Mutating a minibinder against archaeal arginine decarboxylase

The target is arginine decarboxylase from Archaea.

Target sequence: MRELVYKAQKAFIGATSTEGSSYIDCFDKCLVKLGLGNVSIFKITSILPPNIRIVTSPDEINVSSGVNIPAVYTFHLSDAPGETIASAVTVGKTKNGPTLVTESSGKTETGVVKQSNADLERMAHSRDLAIHERLVKSTECTVKEKACTLAIVAEIG

Starting binder, 86 residues: QRRRETLEPAREIFQEMAEEFGGSEFAPILEEMEKIIKRMFSEDGEDSRELKEKLLEQLEKGAAAFPDNPRAQNYFTMMITLLEQV

Computed backbone of the complex, before any changes:
Amino acid sequence: MRELVYKAQKAFIGATSTEGSSYIDCFDKCLVKLGLGNVSIFKITSILPPNIRIVTSPDEINVSSGVNIPAVYTFHLSDAPGETIASAVTVGKTKNGPTLVTESSGKTETGVVKQSNADLERMAHSRDLAIHERLVKSTECTVKEKACTLAIVAEIG
Amino acid sequence: QRRRETLEPAREIFQEMAEEFGGSEFAPILEEMEKIIKRMFSEDGEDSRELKEKLLEQLEKGAAAFPDNPRAQNYFTMMITLLEQV
């Protein structure tokens, strides 16, 4: 197998929530709402190329059906009516270093955003990097029957 | 309690996948996963870390064996993600 070295120049950041009849249905609907419904996502760790351009609109995702998309993401699932669930991703661009990405999921948007930011600062500190640009996407919902929150940073080109 | 809260959705996702893909080429992997999941949810003294590792191995084997099935990939992805939180 040849190792494919891929250096993305563009990434999408987004977060959304859905209700559905099953957990797989909720998750799939989240991907569809974010413009990622026709691709295969595979999880990568928290490092993106330096100076990657971050886009926030699903309309800027222009990838062929069936391609494999590397992504940093998290989700939270619940079927407990009245429960609040949330997910967040944070991107931190560094000077002269990689773009860092962290994620958190849990019960509240405030909590997951705080945790994701704290994790980002810890990553930067351990690498002796300074974050000079930061972007957060998060979502929260109150469960009716069965729900998913999803937050993602996807390398799209 | 946090472990049960995380593992219950994973068990439900497995049941969804087994219903959808039972009787298909996924059957051998689903059968092994079912054995492991039943043991993980039993009240016993078995090392749940060892069972988690075995389940992750089957999930990764399934994901590698069927790379061109996006729905199956989503099932595997969701279960792997939930297990890594435990």

All structures and outcomes here are computed, so every statement about binding rests on a prediction and none on a measurement.

Design 1. P9L and R71E are made together in the starting binder, where P9 in helix 1 rests against target Y23 and R71 in helix 4 against target I24. Predicted affinity decreases sharply, and the binder can no longer be placed reliably on the target. Disturbing both ends of this contact, with a charge reversal at one, may be too much, but neither mutation can be blamed individually.

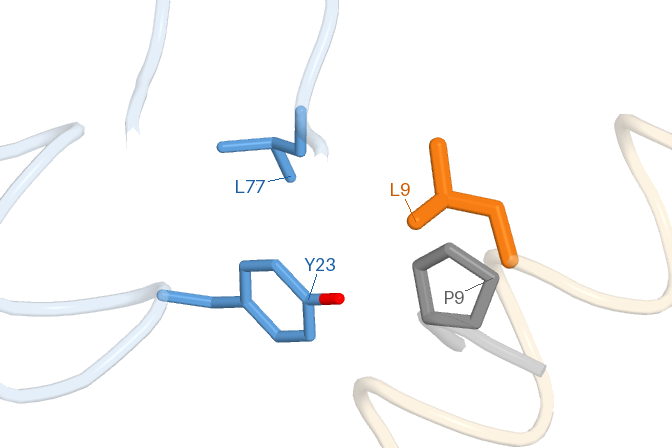
P9L beside target Y23 and L77, with the old side chain gray, the new one orange and target residues blue. Each close-up shows one of several predicted models, with close polar atoms joined by dashes; the text follows the consensus of the predictions, so the two can differ.

Design 2. L82A shortens a helix 4 leucine that lies against target F75. The calculation strongly disfavors it and finds no dependable binding pose. Alanine probably cannot cover the aromatic ring, which suggests that this hydrophobic contact anchors the binder.

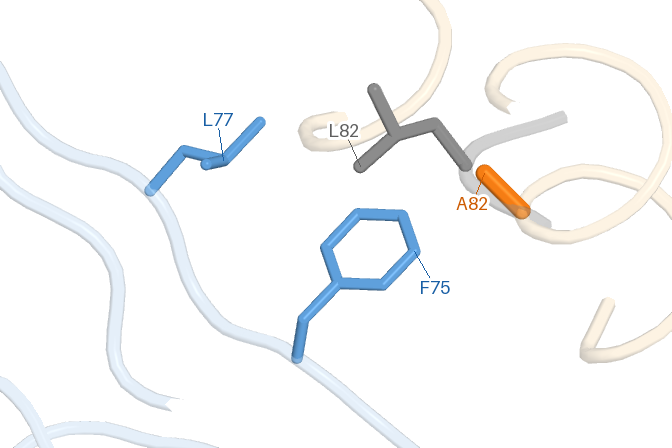
L82A with target F75 and L77.

Design 3. R71L replaces the arginine lying on target I24, with no other change. It is expected to reduce affinity. L71 only grazes I24, so although leucine seems a natural partner for isoleucine, it apparently lacks the reach or shape that arginine brings.

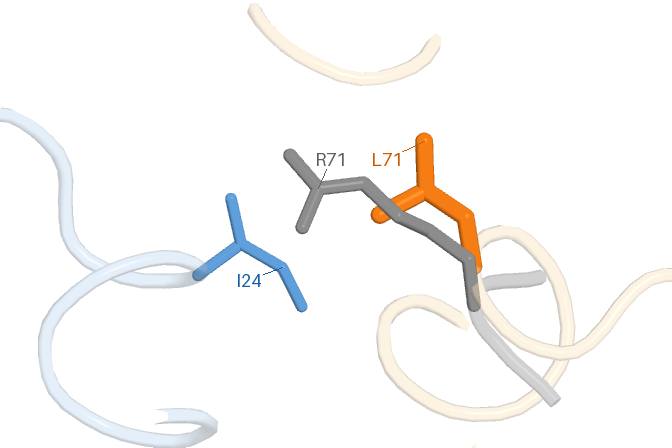
R71L with target I24.

Design 4. P70Q changes a helix 4 proline that just brushes target S40. Predicted affinity is essentially unchanged. Q70 hydrogen bonds to the backbone of target G37 and V39, and binder P9 gains contact with target L77. The new bonds may merely replace ones made with water. The starting binder remains the best design so far.

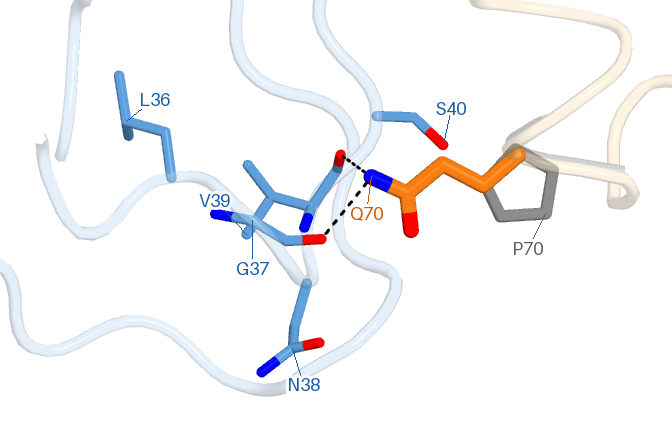
P70Q with the target stretch from L36 to S40.

Design 5. E12K reverses a charge in helix 1, where E12 sits on target Y23 and forms a salt bridge with target K146, close to the like charge of target D79. The mutation is disfavored by the calculation. K12 keeps the Y23 contact and pairs with D79, while binder I13 gains contact with target L77 and binder E16 with Y23. The lost bridge to K146 seems to be worth more than these gains.

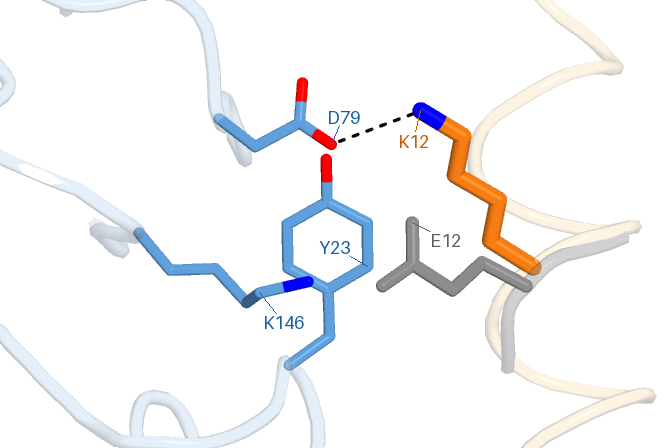
E12K with target Y23, D79 and K146.

Design 6. T77N alters a helix 4 threonine that leans on target Y73. Predicted affinity increases. N77 hydrogen bonds to the backbone of target I41, and other binder residues adjust: T81 hydrogen bonds to target K43, P70 settles on target S40 and E16 meets target Y23, while M78 leaves Y23 and target I24. Asparagine's amide is well suited to a strand backbone, though the benefit may equally come from the wider reseating. T77N is carried forward as the best design so far.

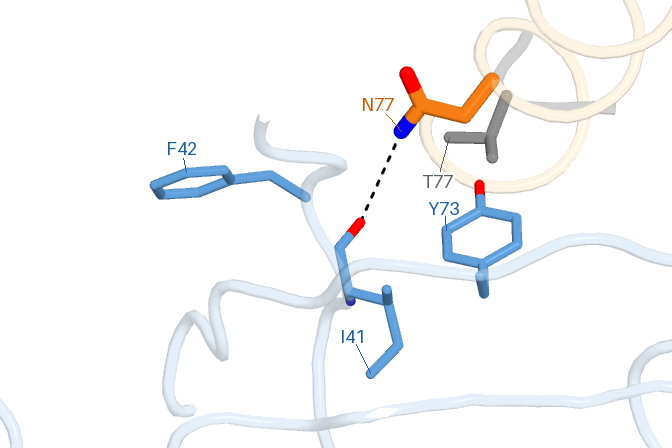
T77N with target I41, F42 and Y73.

Design 7. E5R and P9I both fall in helix 1. E5, which started out bridged to target K107 and near target E83, has no persistent contact in the best design so far, and P9 touches target Y23 and L77. The pair is expected to enhance affinity. R5 forms a salt bridge with E83 and a hydrogen bond with target S78, and I9 keeps the proline's partners. A complementary charge could explain the gain, as could a hydrophobic residue more compatible with a helix, and the two are not separated. Both join T77N in the best design so far.

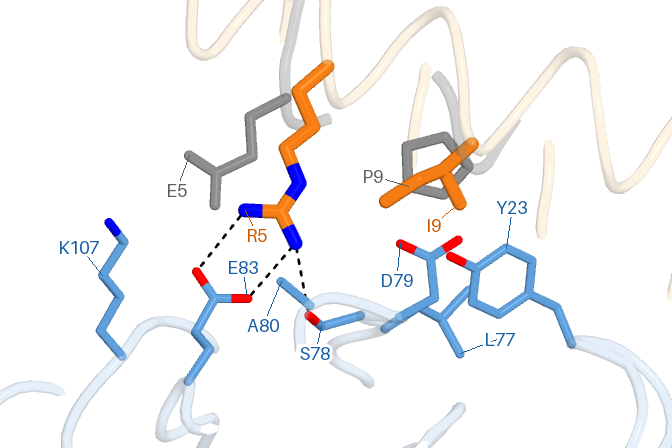
E5R and P9I with target residues including Y23, L77, S78 and E83.

Design 8. N74L puts leucine in place of a helix 4 asparagine that contacts target F27. Predicted affinity decreases, even though L74 spreads across target I24, F27, D28 and L31. The added packing does not explain the result. One possibility is that a nonpolar side chain against charged D28 carries a cost.

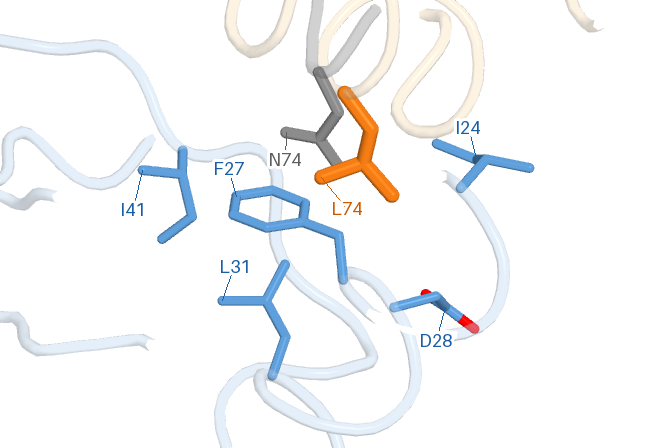
N74L with target I24, F27, D28, L31 and I41.

Design 9. N74L, again replacing the asparagine on target F27, is combined with F76L, at a helix 4 position with no lasting target contact. The calculation disfavors the combination relative to the best design so far. L74 touches target I24 and F27, and L76 stays off the interface. Since D28 is not contacted here, it cannot be the whole explanation for leucine's poor showing at 74.

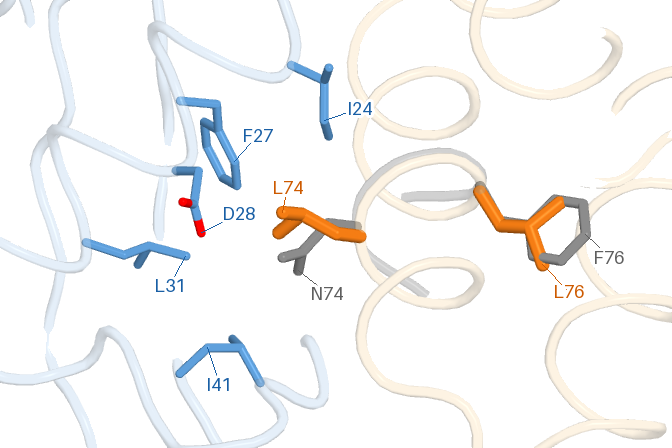
N74L and F76L with target I24, F27, D28, L31 and I41.

Design 10. K52R changes a helix 3 lysine away from the interface, and T81V changes the helix 4 threonine that hydrogen bonds to target K43 and rests on target F75. Predicted affinity holds level. R52 makes no regular contact, while V81 gives up the hydrogen bond and packs against both K43 and F75. Nonpolar contact may compensate for the lost bond. Neither mutation is kept.

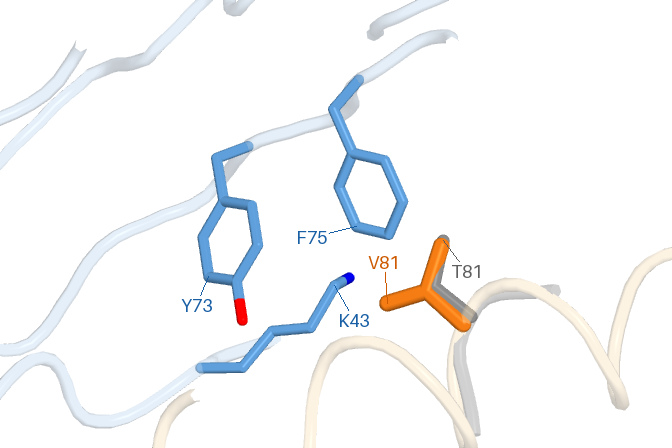
T81V with target K43, Y73 and F75.

Design 11. P70K replaces the proline now seated on target S40. This is expected to reduce affinity. K70 touches target V39 as well as S40, but makes none of the backbone hydrogen bonds that glutamine did. A flexible, charged side chain with no polar partner may be a poor exchange for a rigid ring.

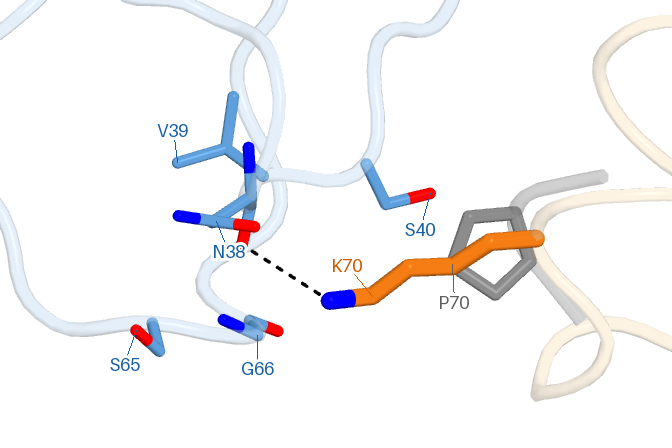
P70K with target N38, V39, S40, S65 and G66.

Design 12. A63R enlarges a helix 3 alanine that has no sustained target contact. The calculation is indifferent to it. R63 does not engage the target either, which probably explains the lack of effect, and A63 stays.

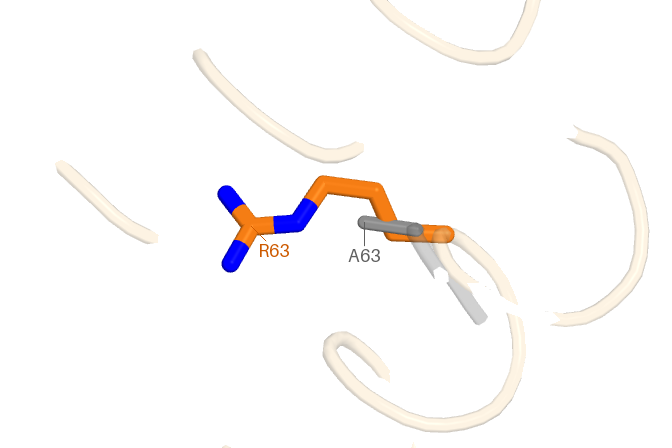
A63R, with no target residue near enough to draw.

Design 13. R71K swaps the arginine on target I24 for the other long, positive residue. Predicted affinity decreases, although K71 still lies on I24. Charge and that contact are apparently not sufficient. Arginine's longer reach and flat guanidinium group may matter near target D25 and D28, though no salt bridge is seen.

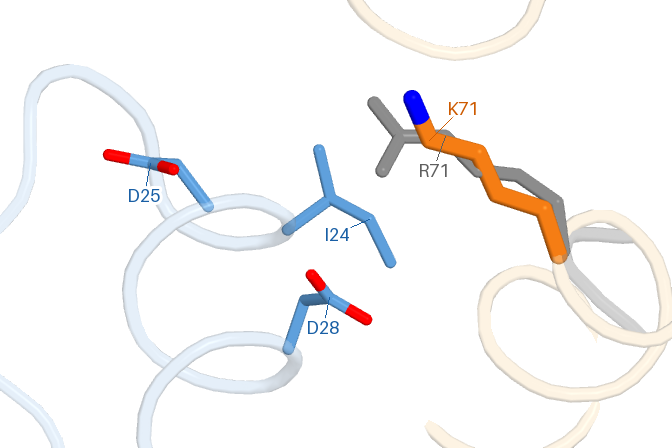
R71K with target I24, D25 and D28.

Design 14. T81V alone removes the hydroxyl that bonds to target K43 from the residue resting on target F75. No appreciable change in affinity is predicted. As in design 10, V81 packs against both residues. Valine and threonine are nearly the same shape, so fit appears to count for more here than the hydroxyl. T81 is retained.

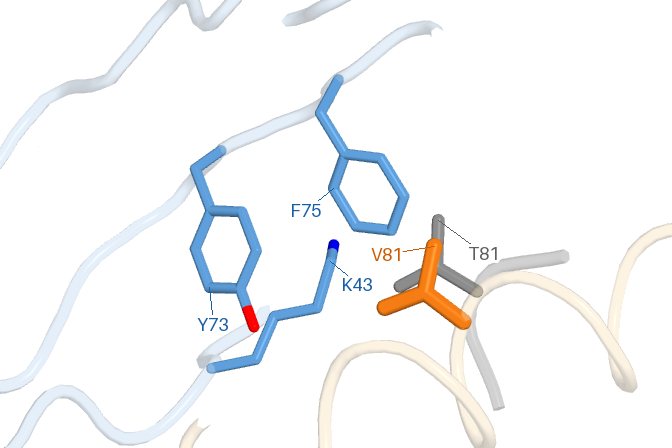
T81V with target K43, Y73 and F75.

Design 15. A64E adds a negative charge in helix 3, at an alanine clear of the target. It is neither favored nor disfavored by the calculation. E64 finds no partner on the target, presumably being too distant, and is not adopted.

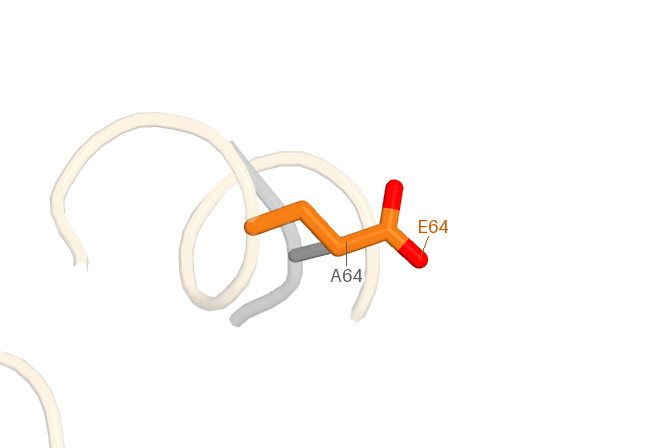
A64E, with no target residue within drawing range.

Design 16. R71I places a branched hydrophobic residue where arginine meets target I24. A large loss of affinity is predicted. I71 makes no stable contact with the target. Shorter than arginine and bulky near the backbone, it probably cannot span the gap, and it also lacks the charge.

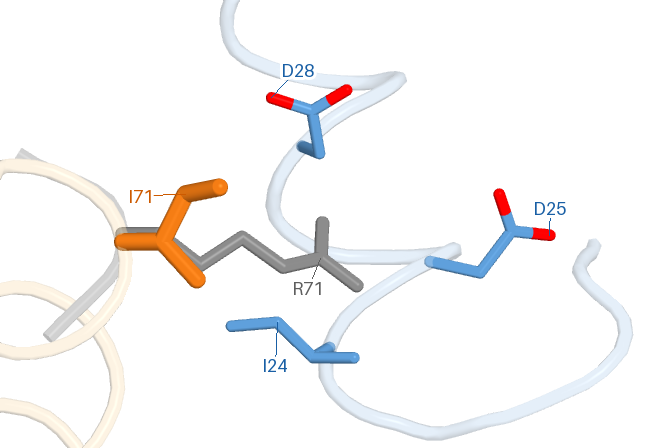
R71I with target I24, D25 and D28.

Design 17. R2E reverses a charge at the start of helix 1, where R2 has no consistent target contact. Predicted affinity stays about the same, despite a new salt bridge from E2 to target K107. An ion pair at a likely exposed, mobile helix end may add little. R2 is kept.

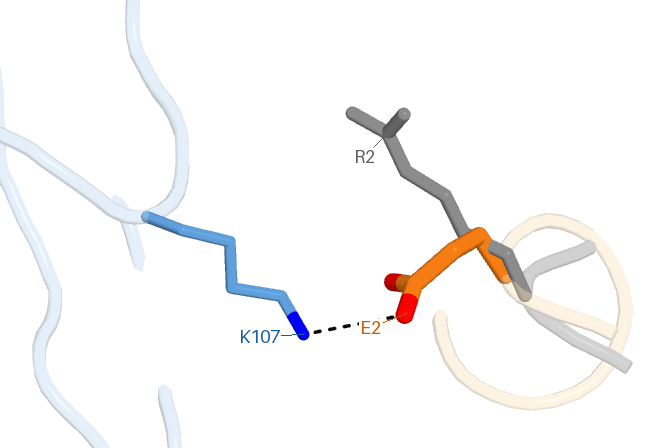
R2E with target K107.

Design 18. I13M changes a helix 1 residue on target Y23, and R71H changes the arginine on target I24. Together they are strongly disfavored by the calculation. M13 stays on Y23, but H71 leaves I24 and only skims target D28. Binder E16 and M17 now pack against I24 and binder Q73 hydrogen bonds to target S40, while N74 loses target F27 and T81 loses its bond to target K43. The earlier results make R71H the likelier cause, but I13M is not tested alone.

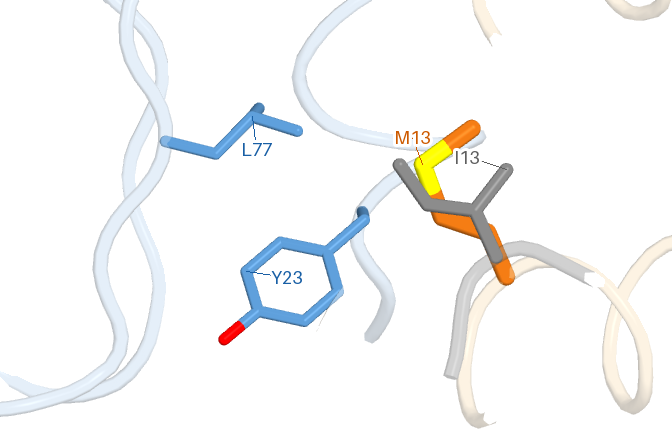
I13M with target Y23 and L77.

The best design overall is design 7, which carries E5R, P9I and T77N. The calculation strongly favors it over the starting binder and models its interface with confidence.

Final sequence: QRRRRTLEIAREIFQEMAEEFGGSEFAPILEEMEKIIKRMFSEDGEDSRELKEKLLEQLEKGAAAFPDNPRAQNYFNMMITLLEQV

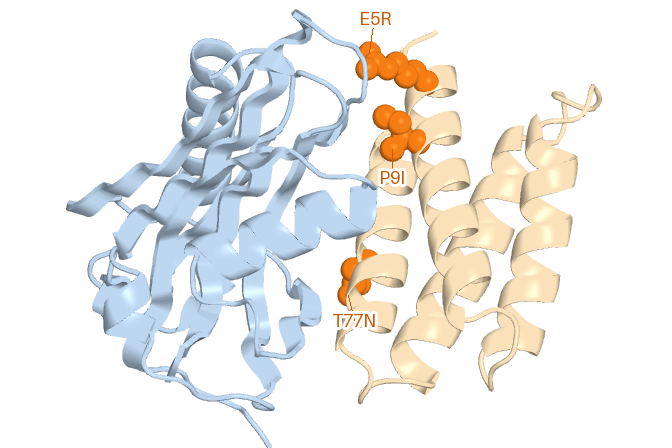
The final complex, with the target pale blue, the binder pale orange and the side chains that differ from the start as orange spheres.

For this target, the predictions favor two helices covering a hydrophobic patch made of target Y23, I24, F27, F75 and L77. Binder helix 1 lays I9, E12 and I13 on Y23, and E16 hydrogen bonds to the backbone of Y23 and I24. Helix 4 puts R71 and Y75 on I24, N74 on F27, and M78 across F27, F75 and L77, with T81 and L82 on F75.

In the binder, the calculation prefers arginine at 71, the bulk of leucine at 82, and glutamate at 12 to pair with target K146. It favors arginine at 5, facing target S78 and E83, together with isoleucine at 9. Asparagine is preferred to leucine at 74 and to threonine at 77, although the N77 backbone bond is not a steady feature of the final model. Position 81 accepts threonine or valine, and 70 tolerates proline or glutamine.

The predictions argue against replacing R71, even with lysine, and against alanine at 82, leucine at 74, and lysine at 12 or 70. The helix 3 mutations and the extra salt bridge at position 2 bring no predicted gain, so an added contact is not in itself a reason to expect tighter binding.